# Designing a minibinder for GlpE

This site on GlpE, a bacterial thiosulfate sulfurtransferase, mixes polar loops, charged side chains and nonpolar helical surface. A binder must fit that shape while compensating for the water it strips from polar groups.

Target sequence: MENKAVKRVNVVEATSLLNTDAVTIVDIRDRQSFEVDHMQNAHHVTGNNAKDFIDKTDKDQPLLVYCYHGNSSQVAAEYFSENGFNKVYTLDGGFDIWRTKNS

Starting binder: HISEKELFREVRRIVKEKFKNLSKEGKLFVGYATIFTFSVVEEMGEPTEEEVIEKLRENINGLSEEDKKIAIDAARYTMRVIEEIRKKYSQ

Co-folded model of the target and the binder:
Amino acid sequence: MENKAVKRVNVVEATSLLNTDAVTIVDIRDRQSFEVDHMQNAHHVTGNNAKDFIDKTDKDQPLLVYCYHGNSSQVAAEYFSENGFNKVYTLDGGFDIWRTKNS
Amino acid sequence: HISEKELFREVRRIVKEKFKNLSKEGKLFVGYATIFTFSVVEEMGEPTEEEVIEKLRENINGLSEEDKKIAIDAARYTMRVIEEIRKKYSQ
């Protein structure tokens, strides 16, 4: 399997990316957390939709993956890269930091 | 001493080896269950295996019984590997 680079971005870099490109945003947190609050336009990827999401999403569009605090999303980004996504980013600090800087 | 990121990466490697003989679709669900488990551990710190499985069920309830079993088995194994490695590095 081809090893694709996963890039870490902070909130400023993520904001710039979102303003410059069409970006697919993925939230990997549990459903309750997603329902309480999440990044605008984020796809909540769960076991129920993961196959369809992977099969149908444009692999050349940037993918931004985030979790609670930024550790699990780094590994989750590798999972998506191994499933064909060519430009994968992970958000340092996760939603916890995003929320505090964008609320 | 092992960082949470290093722990998750090592655990994922071990889990992938355990389930290497599954179909492509089965491995997709193993991968999802693994990263979901990491997300719960990241948020809760030290959830029990049962707490992780309960949360997982809410996120796989639309899958076939076969695919649910794969995801649950993967999450359960993931938690057991996490606990084993944490014990190793605790002293």

Every structure and outcome here is computed, and none is measured in a laboratory. Each trial mutates the template, the best design so far. Mutated residues belong to the binder, and the partners they touch belong to the target.

## The central helix and its flanks

Q: Binder Y32 touches target T46 and G47, while binder E42 hydrogen-bonds to the target backbone from Y68 to S72. True or false: Y32A+E42Q binds less well than the template.

A: True, predicted binding is far weaker. A32 only grazes the target, and Q42 keeps just part of the backbone network. A neutral amide probably suits backbone NH groups less than a carboxylate does, though either mutation could be responsible.

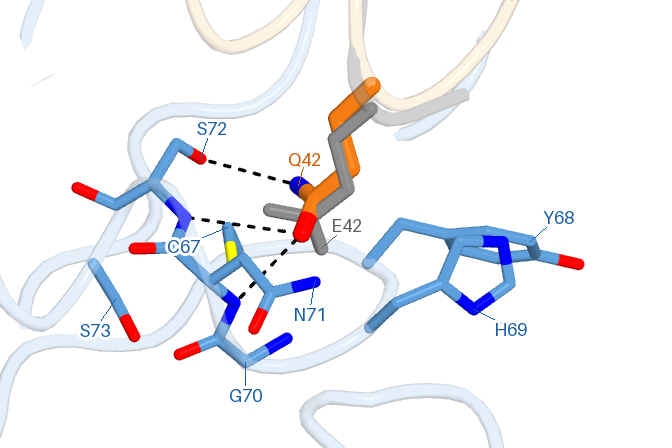
E42Q beside target residues C67 to S73, with the old side chain gray, the new one orange and the target blue. Throughout, dashed lines are the polar contacts of just the one model drawn; only those that persist from model to model count as bonds in the text.

Q: E25 rests against target K51, Y32 against T46 and G47, and L63 against G47. How would E25G+Y32L+L63Q change the interaction?

A: It likely wouldn't, by prediction, so the template stays. G25 and Q63 make little contact, while L32 meets target A50 and Y79. That nonpolar packing may offset the loss of tyrosine's hydrogen bond to G47.

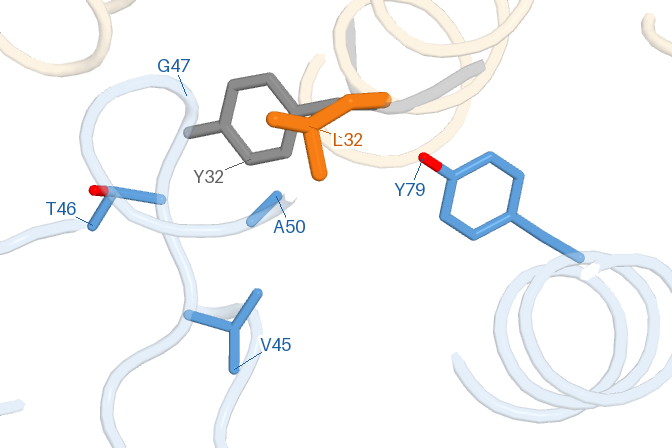
Y32L with target T46, G47, A50 and Y79.

Q: R12 touches target V75 and Y79 and pairs with E82, Y32 bonds to G47, and E42 grips the Y68 loop. Does R12Y+Y32L+E42T make the binder less effective?

A: Yes, it is predicted to be less effective. Y12 hydrogen-bonds to E82 and L32 finds nonpolar contacts, but T42 scarcely reaches N71. Since Y32L is tolerated in the previous trial, the other mutations are likelier causes.

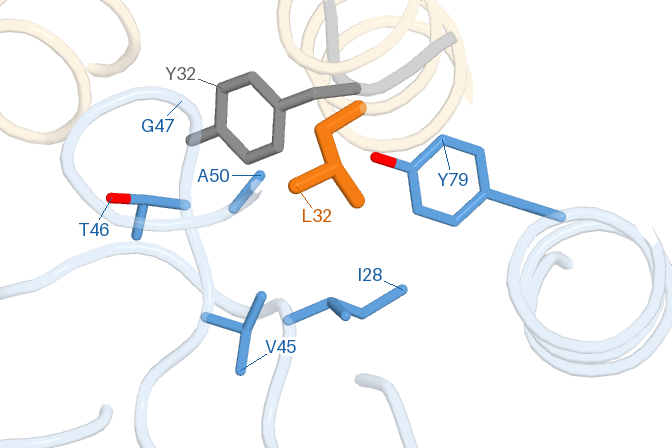
Y32L among target I28, V45, T46, A50 and Y79.

Q: E4 hydrogen-bonds to target N71, the G62 backbone bonds to N48, and L63 touches G47. True or false: E4Y+G62E+L63K weakens binding.

A: False; modelled binding is about the same, and the template stays. Y4 still touches N71, E62 keeps the backbone bond, and K63 makes little contact. These side chains seem to matter little.

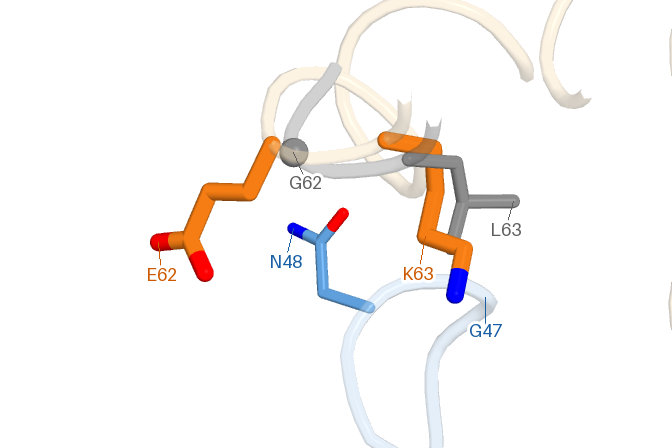
L63K and G62E near target G47 and N48.

Q: I35 lies against target A76 and Y79, and E42 bonds along the Y68 loop. How would I35V+E42F change the interaction?

A: It would greatly weaken the predicted interaction. V35 keeps its partners and adds V75, but F42 merely brushes N71. The likely problem is that a phenyl ring cannot replace glutamate's hydrogen bonds.

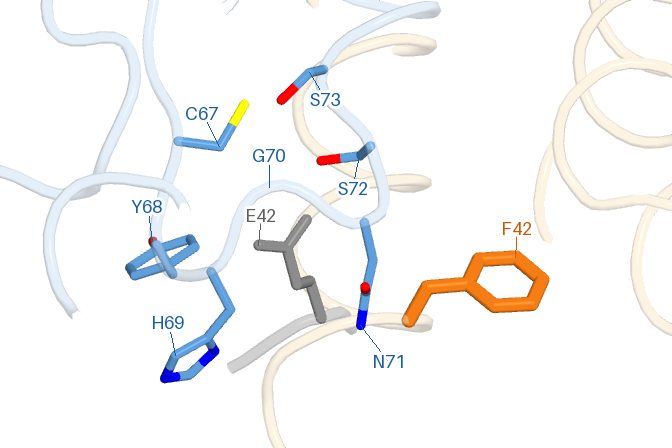
E42F beside target residues C67 to S73.

Q: The L28 side chain meets target A50, K51 and I54, and F36 covers D30. Does L28Y+F36L make the binder less effective?

A: Yes, far less effective in the model. Y28 loses A50 and the backbone bond to Y79, L36 leaves D30, and binder Y32 loses its bond to G47. Tyrosine may be too bulky at 28, though its effect is not isolated.

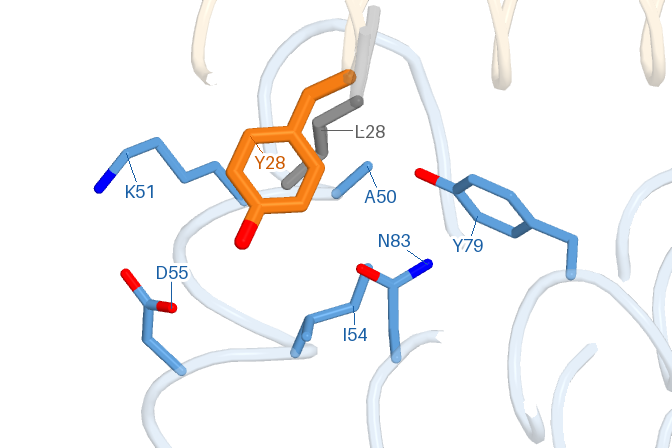
L28Y with target A50, K51, I54 and Y79.

Q: E4 bonds to target N71, R9 forms a salt bridge with E78, and F38 touches V75. True or false: E4R+R9V+F38W binds less well than the template.

A: True, computed binding falls sharply. R4 and V9 have no lasting contacts, W38 moves to S72, and binder F8 shifts from N71 and S72 to V75. Lost polar contacts and crowding by tryptophan could both contribute.

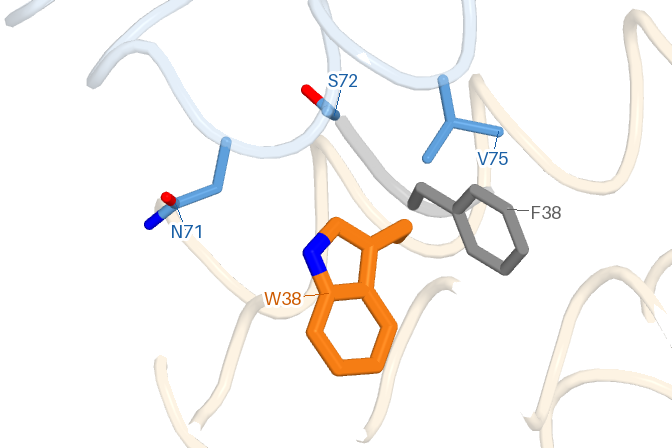
F38W near target N71, S72 and V75.

Q: R12 pairs with target E82, I35 touches A76 and Y79, and E42 holds the Y68 loop. How would R12L+I35V+E42K affect the interaction?

A: It is expected to weaken it greatly. V35 stays in contact, but L12 loses the salt bridge and K42 retains only N71. A positive charge probably suits this loop's NH groups poorly.

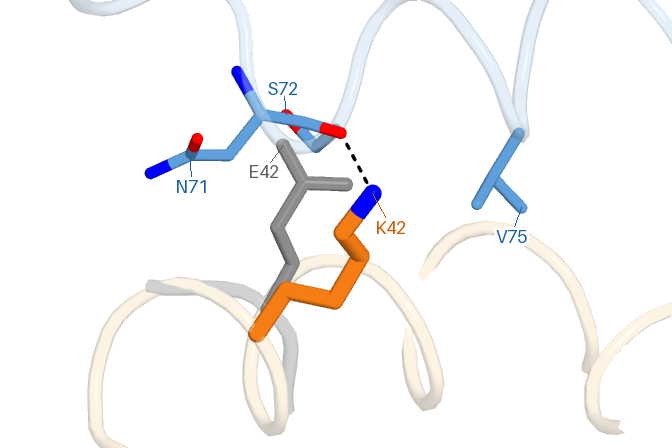
E42K near target N71, S72 and V75, with the old binder laid onto the new pose.

## Around the target's G47 and Y68 loops

Q: In the binder's third helix, N59 touches target T46 and bonds backbone to backbone with G47 and N48, which I60 only skims. Does N59P+I60R make the binder less effective?

A: Yes, predicted binding drops. P59 loses its contacts, R60 adds little, and binder N61 loses its backbone bond to N48. Proline lacks a backbone NH and restricts the chain, which plausibly disrupts the pairing.

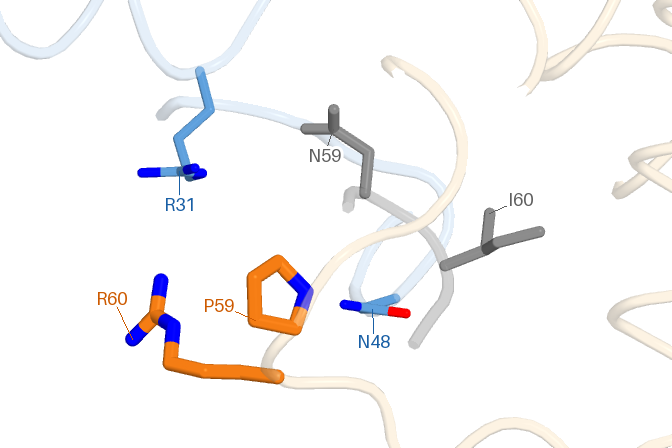
N59P and I60R near target R31 and N48, with the old binder laid onto the new pose.

Q: S39 lightly contacts target I28, R29, Y68 and S72, one turn from where E42 meets the Y68 loop. True or false: S39Y+E42H weakens binding.

A: True, modelled binding is weaker. Y39 reaches R29 and hydrogen-bonds to D30, but H42 holds only N71. The new contacts apparently cannot repay the lost network.

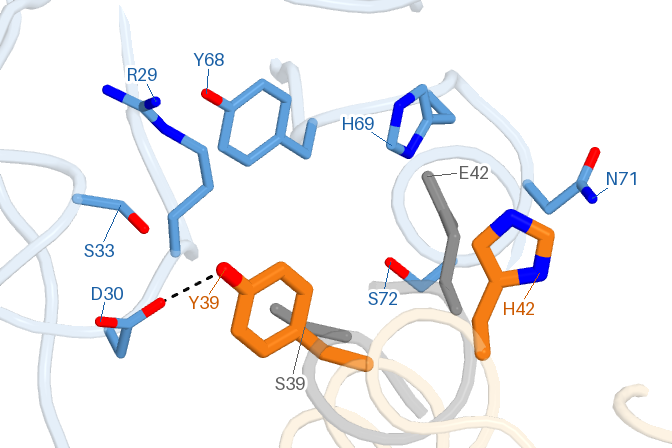
E42H and S39Y with target R29, D30, Y68 and N71.

Q: E25 touches target K51, L28 sits against A50, K51 and I54, and E42 engages the Y68 loop. How would E25V+L28N+E42V change the interaction?

A: It would weaken it severely, by prediction. V25 loses contact, N28 just brushes Y79, and V42 hardly meets N71. Losses of both packing and hydrogen bonding probably contribute.

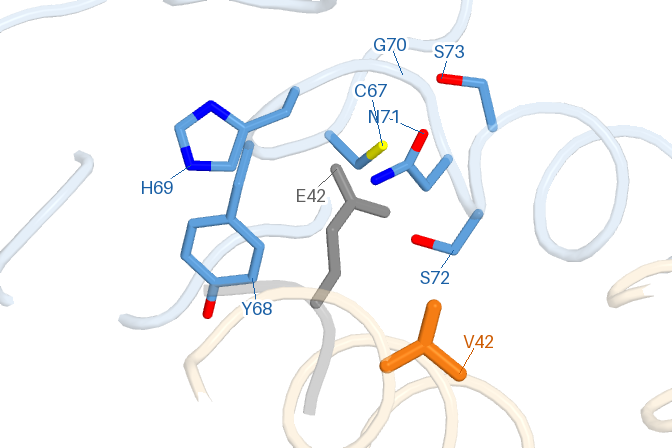
E42V beside target residues C67 to S73.

Q: E42 bonds along the target's Y68 loop, E43 leans on Y68, and N61 hydrogen-bonds to N48. Does E42D+E43K+N61P make the binder less effective?

A: Yes, computed binding is weaker. D42 bonds only to H69 and S72, K43 still touches Y68, and P61 loses its hydrogen bonds. Aspartate keeps the charge but may be too short, and the proline could also cost something.

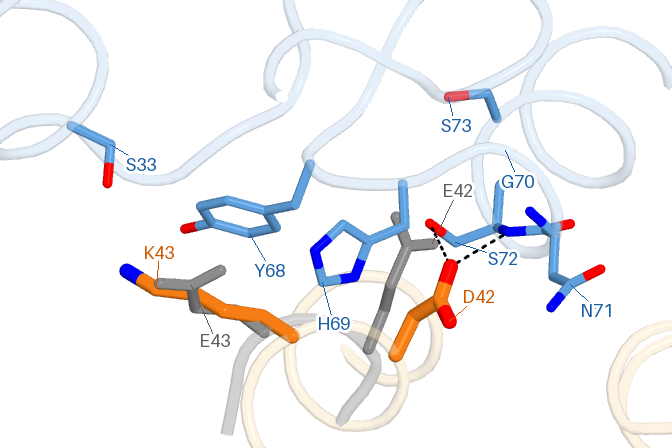
E42D and E43K with target S33, Y68, H69 and S72.

## The target's V75 helix and nearby surfaces

Q: R9 pairs with target E78, L28 touches A50, K51 and I54, and F29 grazes G47. True or false: R9L+L28I+F29A binds less well than the template.

A: True, it is predicted to bind less well. L9 trades E78 for V75, I28 loses A50 and I54, and A29 has no stable partner. Binder Y32 also loses its G47 bond, suggesting a looser fit at this end of the central helix.

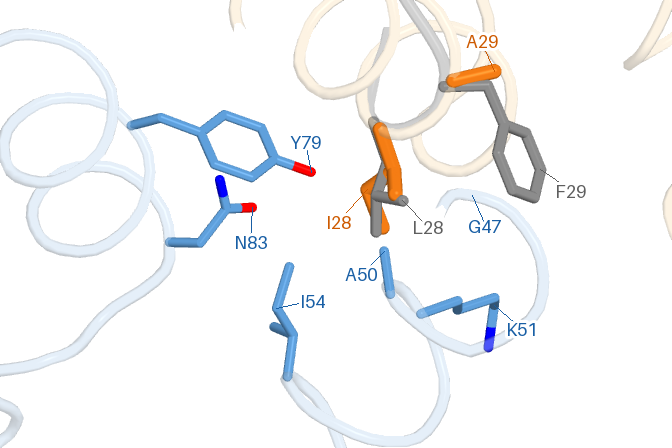
L28I and F29A with target G47, A50, K51 and I54.

Q: R9 forms a salt bridge with target E78, and E43 rests on Y68. How would R9M+E43K change the interaction?

A: It would strengthen the predicted interaction, and this design becomes the template. M9 and binder I35 gain contact with V75, while K43 keeps Y68 and forms a salt bridge with D30. Flexible nonpolar packing and a better charge match may both help, but neither is tested alone.

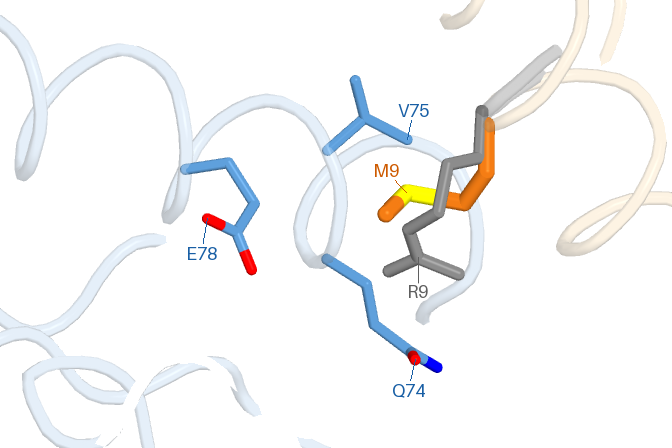
R9M with target Q74, V75 and E78.

Q: In this template, F38 touches target S72 and V75, S39 touches Y68, and N59 meets T46, G47 and N48. Does F38L+S39T+N59Q make the binder less effective?

A: No, it is predicted to be more effective, and all three mutations join the template. L38 keeps V75, T39 adds a hydrogen bond to S72, and Q59 preserves the backbone pairing. Binder E42 gains a bond to the Y68 backbone and loses one to the S72 side chain. A better fit around this loop is plausible, but the credit cannot be divided.

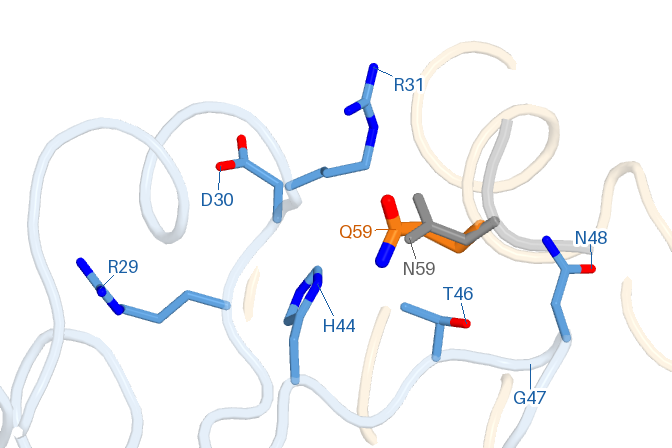
N59Q with target R31, T46, G47 and N48.

## The rim and the loop it surrounds

Q: K5 touches target Q74 near the like-charged R8, F36 covers D30, and L63 touches G47. True or false: K5T+F36H+L63Q weakens binding.

A: False; expected binding is about equal, and the template stays. T5 hydrogen-bonds to N71 and Q74, and Q63 to N48, while H36 loses contact. Gains and losses may cancel, or exposed hydrogen bonds may add little.

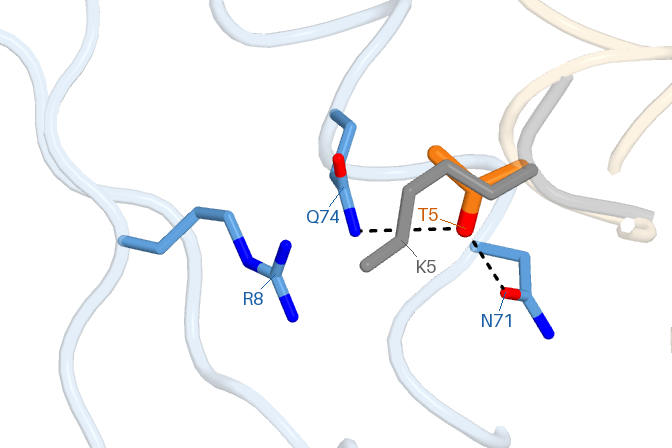
K5T with target R8, N71 and Q74.

Q: L28 lies against target K51 and I54, E42 bonds to the Y68 loop, and L63 meets G47. How would L28Y+E42T+L63N change the interaction?

A: It would weaken it greatly in the model. Y28 adds a hydrogen bond to D55, and N63 bonds to G47 and N48, but T42 only touches Y68 and H69. Losing glutamate's network probably outweighs these gains, and tyrosine's bulk may also hurt.

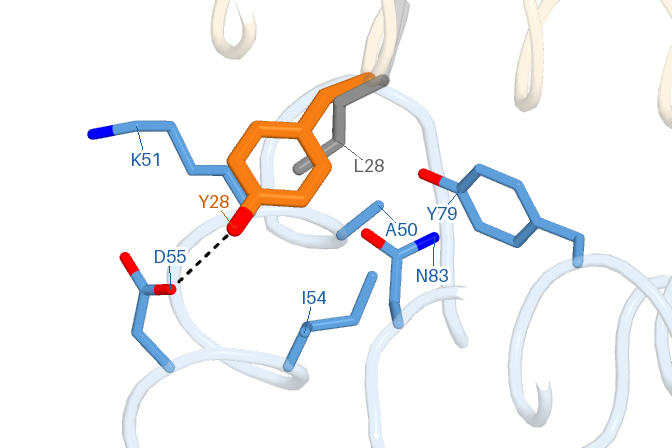
L28Y with target K51, I54, D55, Y79 and N83.

Q: K5 touches target Q74 close to R8, and F29 skims G47. Does K5D+F29Y make the binder less effective?

A: No, it is predicted to be about equally effective, so the template stays. D5 forms a salt bridge with R8, and Y29 remains peripheral. The contacts do not explain why replacing repulsion with attraction brings no gain.

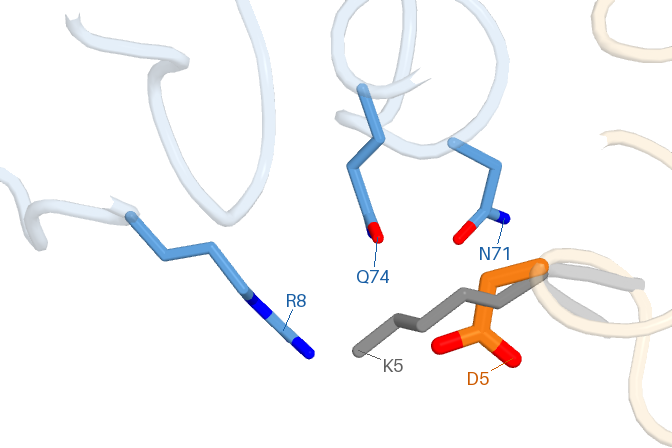
K5D with target R8, N71 and Q74.

Q: K5 sits by target R8 and Q74, and L28 touches K51 and I54. True or false: K5E+L28I binds less well than the template.

A: False; it is modelled to bind about as well, and the template stays. E5 pairs with R8, and I28 keeps leucine's contacts. Water may screen the new salt bridge, and isoleucine seems an adequate substitute here.

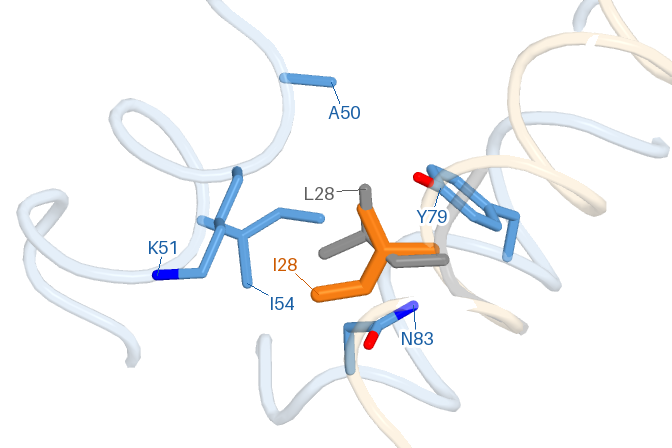
L28I with target K51, I54 and Y79.

## What the GlpE surface asks of a binder

The best design overall carries R9M+F38L+S39T+E43K+N59Q.

Final binder: HISEKELFMEVRRIVKEKFKNLSKEGKLFVGYATIFTLTVVEKMGEPTEEEVIEKLREQINGLSEEDKKIAIDAARYTMRVIEEIRKKYSQ

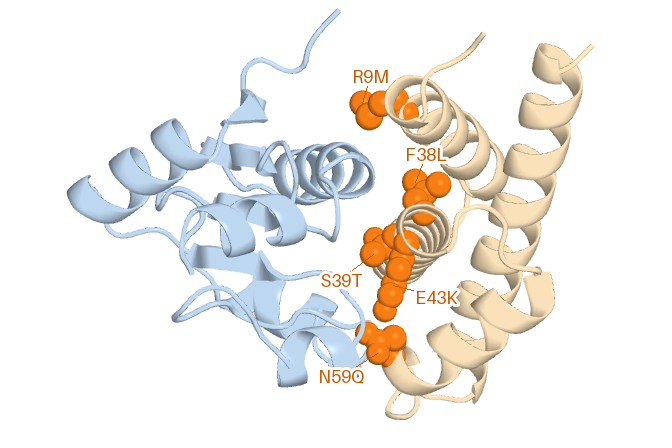
The final complex, with the target pale blue, the binder pale orange and side chains that differ from the start as orange spheres.

The predictions most consistently favor glutamate at binder position 42, where its length and charge suit the target backbone from Y68 to S72. Every design that replaces it fares worse, although each also carries other mutations.

Around it, they favor moderately sized nonpolar side chains: binder M9, I35 and L38 against target V75, and leucine or isoleucine at 28 against target K51 and I54. The favored polar contacts join binder T39 to target S72, binder R12 and K16 to target E82, and the binder backbone at 59 to target G47 and N48. Binder K43 touches target Y68 and, in the final model, bonds to S33 rather than D30.

Binder positions 5 and 63 appear permissive, and leucine can stand in at 32. With the caution that mutations come in groups, the predictions disfavor proline at 59 or 61, tyrosine or asparagine at 28, tryptophan at 38, and giving up the salt bridge at 12.